The target is shikimate kinase from Mobiluncus mulieris, an enzyme in the pathway that makes aromatic amino acids, and the binder is an antibody Fv.

Target sequence: MMASHLALVSLPGAHLVDLARLLGERSGWPVIEVHEAADLLKADLTQPGIWVLPSNILETPVANRVEEFQVEGGRLIFVSMTWEDSWKAATAGMAPHESGLPWRATYRQLARERMRCLRKLADSEVSGNGTLAEVADRIEAEFGGKPV

Starting heavy and light chains: VH: EVQLQESGPSLVKPSQTLSLTCSVTGDSLDSDDWSWIRKFPGNKLEYMGYIILSGKTYYHPSLKSRISITRDTSKNQYYLQLNSVTTEDTATYYCASKGGRVWGAGTTVTVSS VL: DIVLTQSPATLSVTPGDSVSLSCRASQSVHRVLHWYQQKSHESPRLLIKYATKLESGIPSRFSGSGSGTDFTLSINSVETEDFGMYFCQQQYTEVFTFGGGTKLEIK

Folding the sequences together gives this model.
Amino acid sequence: MMASHLALVSLPGAHLVDLARLLGERSGWPVIEVHEAADLLKADLTQPGIWVLPSNILETPVANRVEEFQVEGGRLIFVSMTWEDSWKAATAGMAPHESGLPWRATYRQLARERMRCLRKLADSEVSGNGTLAEVADRIEAEFGGKPV
Amino acid sequence: EVQLQESGPSLVKPSQTLSLTCSVTGDSLDSDDWSWIRKFPGNKLEYMGYIILSGKTYYHPSLKSRISITRDTSKNQYYLQLNSVTTEDTATYYCASKGGRVWGAGTTVTVSS
Amino acid sequence: DIVLTQSPATLSVTPGDSVSLSCRASQSVHRVLHWYQQKSHESPRLLIKYATKLESGIPSRFSGSGSGTDFTLSINSVETEDFGMYFCQQQYTEVFTFGGGTKLEIK
């Protein structure tokens, strides 16, 4: 069954907007960016489009709104990235000599747990490796062809 | 097949702590969110609280000062602790998945001197 | 706390009747409103999620409608196994709440 709209999610530091814009160009659907997880609480989930979700959607009450989106015919896709790439993005603004914090290992543990949880919540997982066009092709294959 | 089973005492004295265990089989505890719900005499349901995948807990405000929900993923069990019980805590206690698709059979706990 | 008010408290019907059970929320819960059945000596059974989505294995005579604050569970042609308690539940906020229930009983 083809979904009427789509949502993309990834680990922190992913830049899904360019991917969503390409999918929007191909499908004719608008791109809807949700900048803060809390904004999802007020969102009109019936609005068709390519939704870009923040990575922190696993906590209540936001997670229940995401499930509502899925039940209403939306499809959530986890666009995967390695925890290492997410870490690099998360630390890009840090001072080179920040000391005393062994938080890389903590980040790895949290990222792996988040990936596991996103896989459980999402309708499917698509590799984020390669060009935007290659990733978009994978998403369209999972979506069962272009929407509409 | 996912199954849940409550275990613990059927009788607790006022002012004591009620401790219940939910044993989960057929799924990993850390792959879902898990809840405690109780039914009072008179068929009223109360959602007591739940623990989500990250380990964060959420509690009903009326219980927040005396409730604790914890889990032990190595035993595939999660727990309810309710301190300072009164006779008004007499109820049937259920463990359930947060999504509501899987419930234990329930365990009746009476709080009485 | 979001208060869910169910009406009527008791509904007496004959098998074959069609009925509607009401749930009203004290503030909007969008469609994050679920319906449960509980028969005597059984655990609650999920019937409908997100106001309208019938759960797998639930007979098609059950249906749900509504959004925001006003919700309805409908049963077309009540069968003898349908008698029992019906609860609505919201999960829109961090604090999940149940309605007070409607008892569906044989007339």

The site spans the target's L58–T60 loop, the helical stretch from P61 to E72, a patch around L41, and a helix running through E113 to K120. Numbering is sequential along each chain, and binder residues are marked heavy or light. Every structure and outcome here is a computed prediction, with nothing measured in a lab. Each design is made from, and compared with, the best so far, called the parent sequence.

## Heavy Y58W/R101L

Is the heavy Y58W/R101L variant predicted to bind the target worse? Yes, worse. In CDR-H2, heavy Y58 rests against target T60 and hydrogen bonds to its backbone. Tryptophan, larger and without the hydroxyl, makes no lasting contact, though heavy K98 gains a hydrogen bond to T60. Heavy 101, in CDR-H3, has no stable contact as either residue. Losing the tyrosine is the likelier cause, but the swaps are not separated.

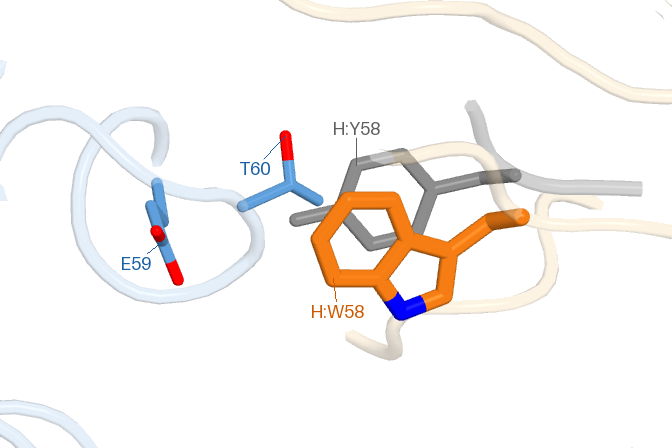
Heavy Y58W near target E59 and T60, with the old side chain gray, the new one orange and target residues blue. Each close-up shows one of several predicted models, with close polar atoms joined by dashes; the description keeps to bonds found in a majority of the models.

## Light Q91S

How does light Q91S affect the computed favourability of binding? It goes down. This CDR-L3 position hydrogen bonds to target N64 through its own backbone, and the smaller serine keeps that bond. The contacts do not explain the decline.

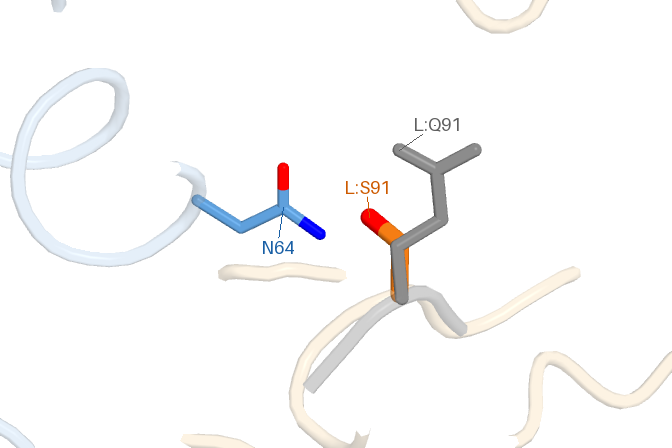
Light Q91S beside target N64.

## Light R31Y

Does light R31Y improve or worsen predicted binding? It worsens it greatly. In CDR-L1, light R31 forms a salt bridge with target E72, lies against E68 and bonds to E68 through its backbone. With tyrosine, the complex cannot be placed reliably. A long, positive side chain probably suits these glutamates far better than a neutral ring.

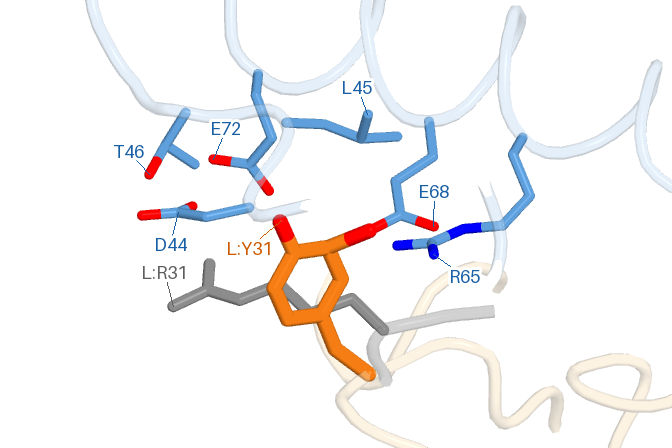
Light R31Y with target residues including R65, E68 and E72.

## Light H30W

How does light H30W look for binding? Very poor: predicted binding deteriorates sharply. Light H30, also in CDR-L1, sits against target R65, and the tryptophan variant has no dependable binding arrangement. The larger ring may not fit where histidine does.

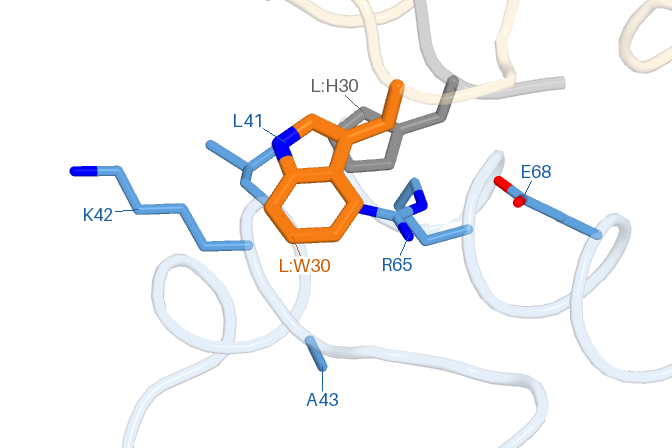
Light H30W with target residues including L41, K42 and R65.

## Light H30V

Is light H30V expected to bind worse? Yes, much worse. Replacing the histidine beside target R65 with valine also leaves the docking uncertain. Since a larger and a smaller residue both fare badly, bulk alone is an unlikely explanation. Histidine's flat, polar ring may be what this spot needs.

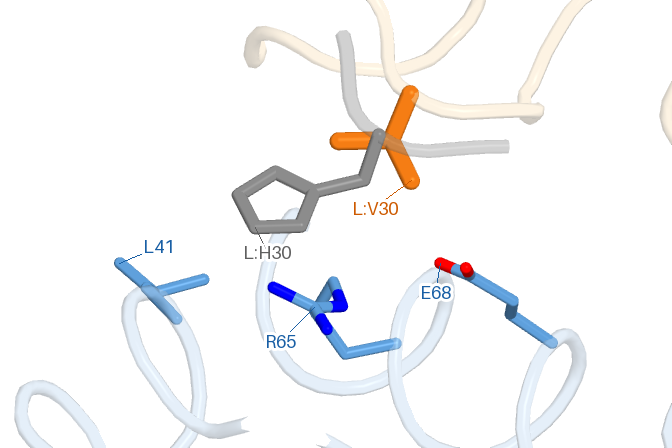
Light H30V near target L41, R65 and E68.

## Heavy D30L/K98H

What happens to the modelled favourability of binding with heavy D30L/K98H? It drops steeply. In the parent sequence, the backbone of heavy D30 in CDR-H1 hydrogen bonds to target R116, and heavy K98 in CDR-H3 bonds to N64. The variant yields no trustworthy complex. Removing a negative charge near arginine could hurt, as could shortening the lysine, and neither swap can be singled out.

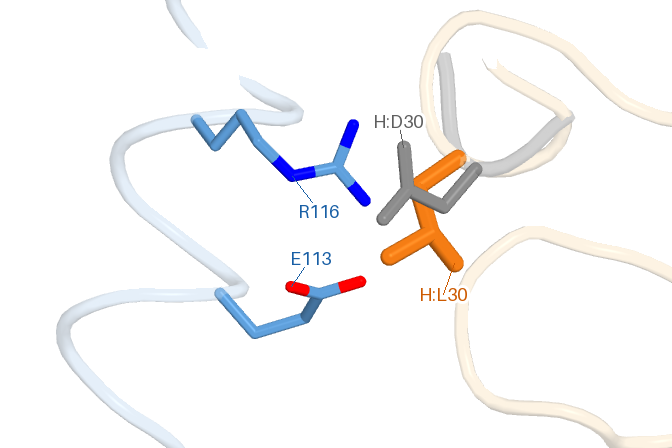
Heavy D30L, laid onto the earlier design's pose, near target E113 and R116.

## Light V32H

Does light V32H help or harm predicted binding? It harms it badly. Light V32 in CDR-L1 only grazes target N64, R65 and E68, yet with histidine there is no convincing placement of the antibody. A residue with little contact may still have little room, and the ring could crowd the helix or disturb its own loop.

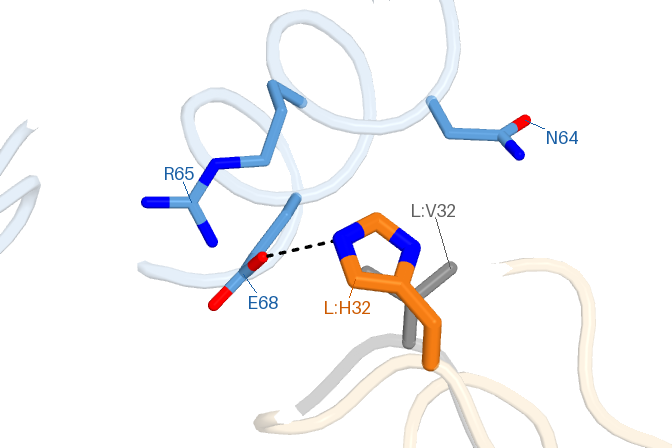
Light V32H facing target N64, R65 and E68.

## Heavy L53I and light Q91S

How does heavy L53I with light Q91S look? Very poor, with predicted binding far weaker. In the parent sequence, heavy L53 in CDR-H2 leans on target C117, and the light Q91 backbone bonds to N64. No reliable arrangement emerges for the pair. Light Q91S alone costs less, so isoleucine's branch near the backbone may add a poor fit, although heavy L53I is not tested alone.

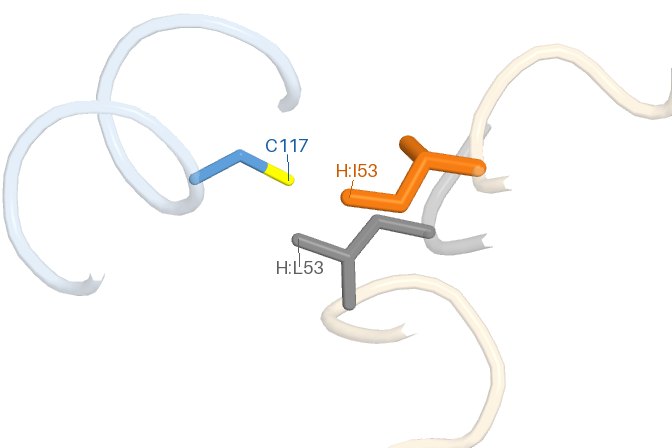
Heavy L53I next to target C117.

## Heavy S31D

Is heavy S31D predicted to bind worse? No, better. Serine at this CDR-H1 position scarcely reaches target R116 and K120. Aspartate forms a salt bridge with R116 and settles against K120, while heavy K56 adds close contact with E59. Placing a negative charge beside these positive residues plausibly explains the gain. This design becomes the parent sequence.

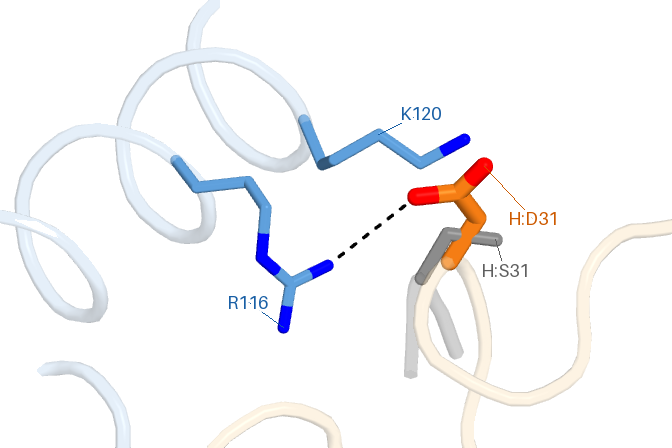
Heavy S31D with target R116 and K120.

## Heavy D30E

How is the computed favourability of binding affected by heavy D30E? It is essentially unchanged. Glutamate keeps both the negative charge and the backbone hydrogen bond to target R116, so the extra length seems to matter little. The parent sequence retains aspartate.

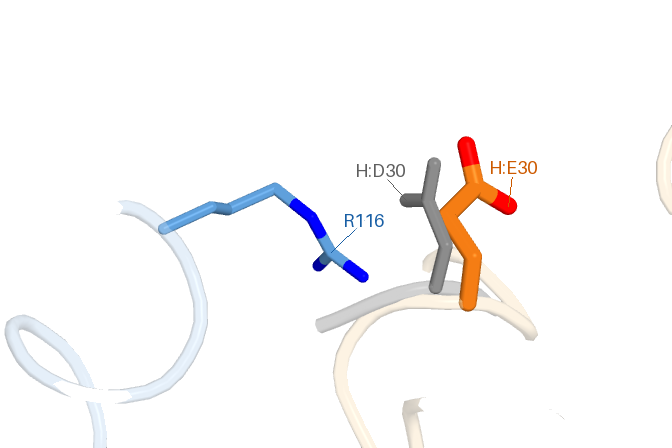
Heavy D30E beside target R116.

## Heavy Y58E

Does heavy Y58E improve or worsen modelled binding? It worsens it. Glutamate keeps neither the tyrosine's packing on target T60 nor its hydrogen bond. Heavy K98 gains a bond to T60, but packing is lost between heavy D31 and K120, heavy K56 and E59, and light E94 and T60. The missing ring probably matters, and repulsion from target E59 may add to the cost.

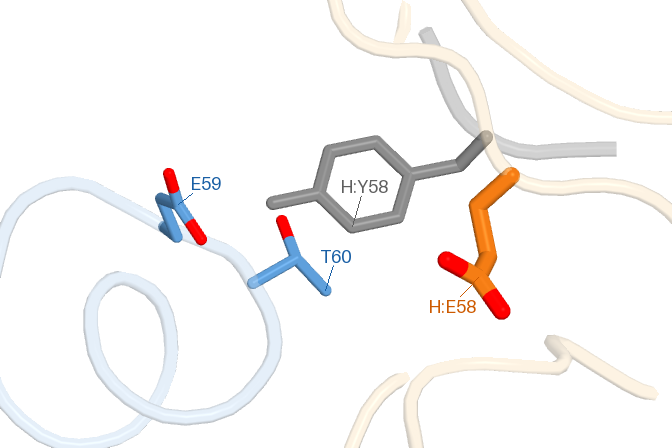
Heavy Y58E near target E59 and T60.

## Heavy Y58M and light T93Y

What is the outlook for heavy Y58M with light T93Y? Very poor: expected binding falls a long way. Methionine lacks the ring and hydroxyl that heavy Y58 offers target T60, while light T93 in CDR-L3, which just brushes T60 and P61, becomes much bulkier. The resulting complex is too uncertain to read, and either swap or both could be responsible.

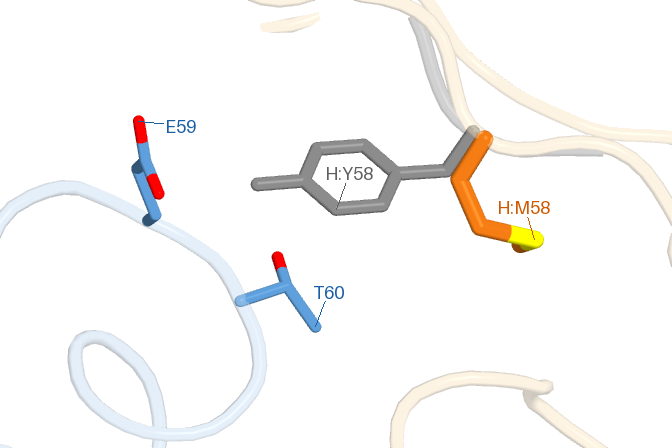
Heavy Y58M, laid onto the earlier design's pose, near target E59 and T60.

## Heavy T57I

Is heavy T57I expected to bind worse? No, better. Neither residue at this CDR-H2 position holds a contact with the target. Elsewhere, heavy K56 stops packing against E59, and light H30 loses a hydrogen bond to the L41 backbone. The contacts do not account for the gain, though an effect on the loop's shape is possible. The swap joins heavy S31D in the parent sequence.

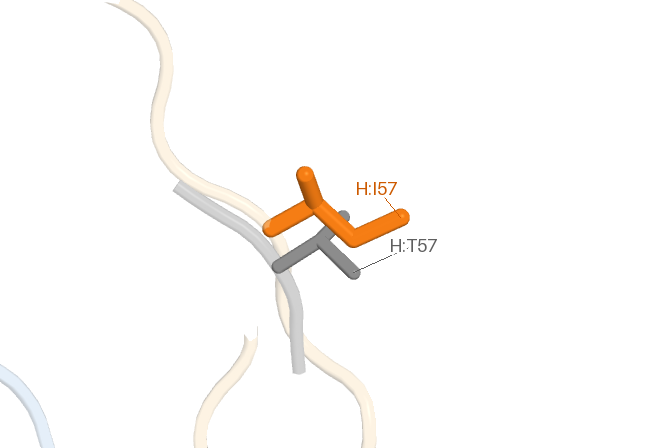
Heavy T57I, with no target residue close enough to be drawn.

## Light Y92L

What does light Y92L do to the predicted favourability of binding? It lowers it. Light Y92 in CDR-L3 lies against target L41 and R65 and hydrogen bonds to the L41 backbone. Leucine keeps only the R65 contact. Heavy K56 and light H30 recover the contacts they have just lost, but apparently cannot make up for the tyrosine's reach and hydroxyl.

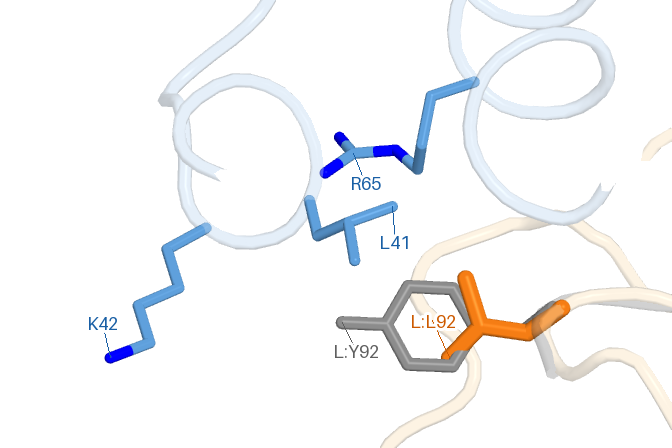
Light Y92L with target L41, K42 and R65.

## Heavy I52T

Does heavy I52T strengthen or weaken predicted binding? It weakens it. Heavy I52 in CDR-H2 presses against target E59, which the smaller threonine hardly meets. Heavy S54 gains a hydrogen bond to E59, but heavy K56 loses its salt bridge there and heavy Y58 no longer packs against T60. Isoleucine's nonpolar bulk seems to support its neighbours' contacts as well as its own.

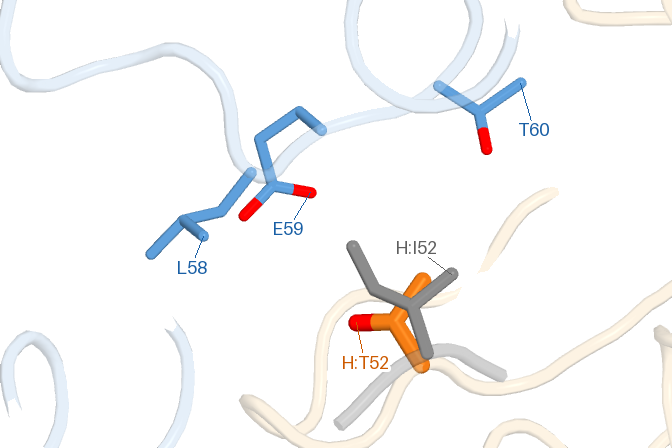
Heavy I52T beside target L58, E59 and T60.

## Heavy S54T and light Q91S

How does heavy S54T with light Q91S look for binding? Promising: predicted binding improves. In CDR-H2, heavy S54 only skims target E113, whereas threonine, with its added methyl, nestles against L58. Light S91 keeps the backbone bond to N64. The heavy L53 backbone now bonds to R116, heavy K56 packs against E59 again, and light H30 regains its bond to L41.

Light Q91S alone is unfavourable in the starting design, which points toward the threonine, but the background has changed and heavy S54T is never isolated. Both swaps enter the parent sequence.

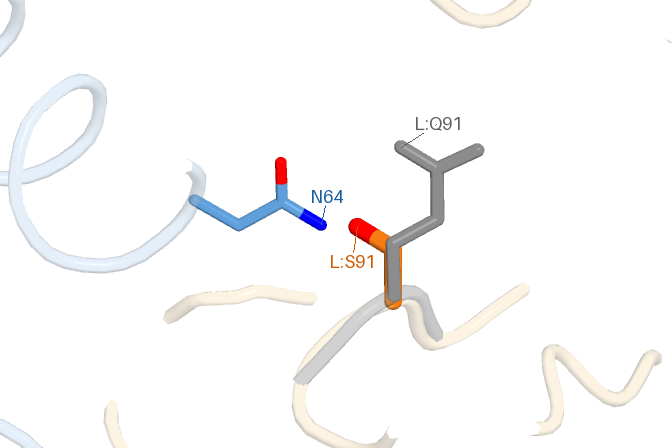
Light Q91S beside target N64.

## Heavy Y58N

Is heavy Y58N predicted to bind worse? Yes, worse. Asparagine can form hydrogen bonds, but it is short and makes no persistent contact with target T60 or anything else on the target. The bonds from heavy L53 to R116 and heavy K98 to N64 also disappear. Taken with the other swaps here, this suggests that tyrosine's combination of ring, length and hydroxyl is what fits.

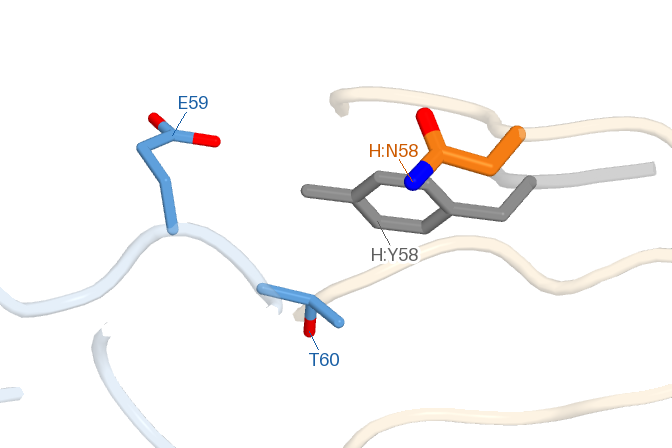
Heavy Y58N near target E59 and T60.

## What the target wants

The best design carries heavy S31D/S54T/T57I and light Q91S. It is predicted to bind far better than the start, with a confidently modelled interface.

Final heavy and light chains: VH: EVQLQESGPSLVKPSQTLSLTCSVTGDSLDDDDWSWIRKFPGNKLEYMGYIILTGKIYYHPSLKSRISITRDTSKNQYYLQLNSVTTEDTATYYCASKGGRVWGAGTTVTVSS VL: DIVLTQSPATLSVTPGDSVSLSCRASQSVHRVLHWYQQKSHESPRLLIKYATKLESGIPSRFSGSGSGTDFTLSINSVETEDFGMYFCQQSYTEVFTFGGGTKLEIK

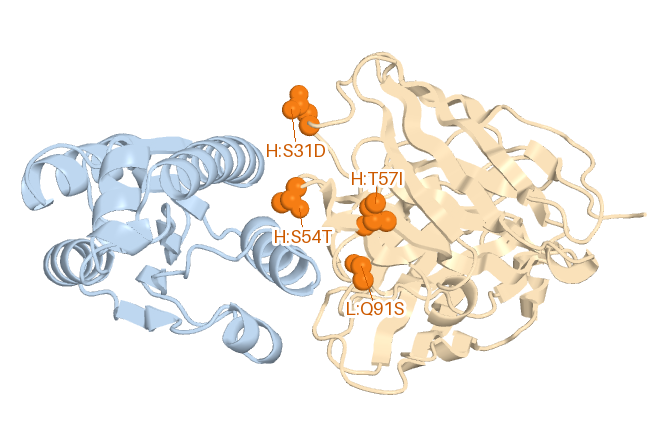
The whole final complex, with the target pale blue, the binder pale orange and the side chains that differ from the start as orange spheres.

The predictions favour matching charges at both ends of the site: aspartate at heavy 31 for target R116 and K120, and arginine at light 31 for E68 and E72. Heavy 30 accepts either acidic residue. Between these ends, they favour tyrosines that both pack and bond to the target's backbone, heavy Y58 at T60 and light Y92 at L41. Target E59 is best served by nonpolar heavy I52 alongside positive heavy K56, and R65 by histidine at light 30.

Heavy I57 is favoured for reasons the contacts leave unclear, while heavy T54 and light S91 are supported only as a pair. Heavy L53 and K98 are worth keeping, although they are changed only alongside other swaps. Heavy Y50 and light F96 at T60, and light Y50 at E67, E68 and V71, also carry the interface but are untested.

The predictions argue against replacing heavy Y58 or light Y92, shrinking heavy I52 or enlarging light V32. CDR-L1 looks especially unforgiving, since every swap tried at light 30 to 32 brings a large predicted loss.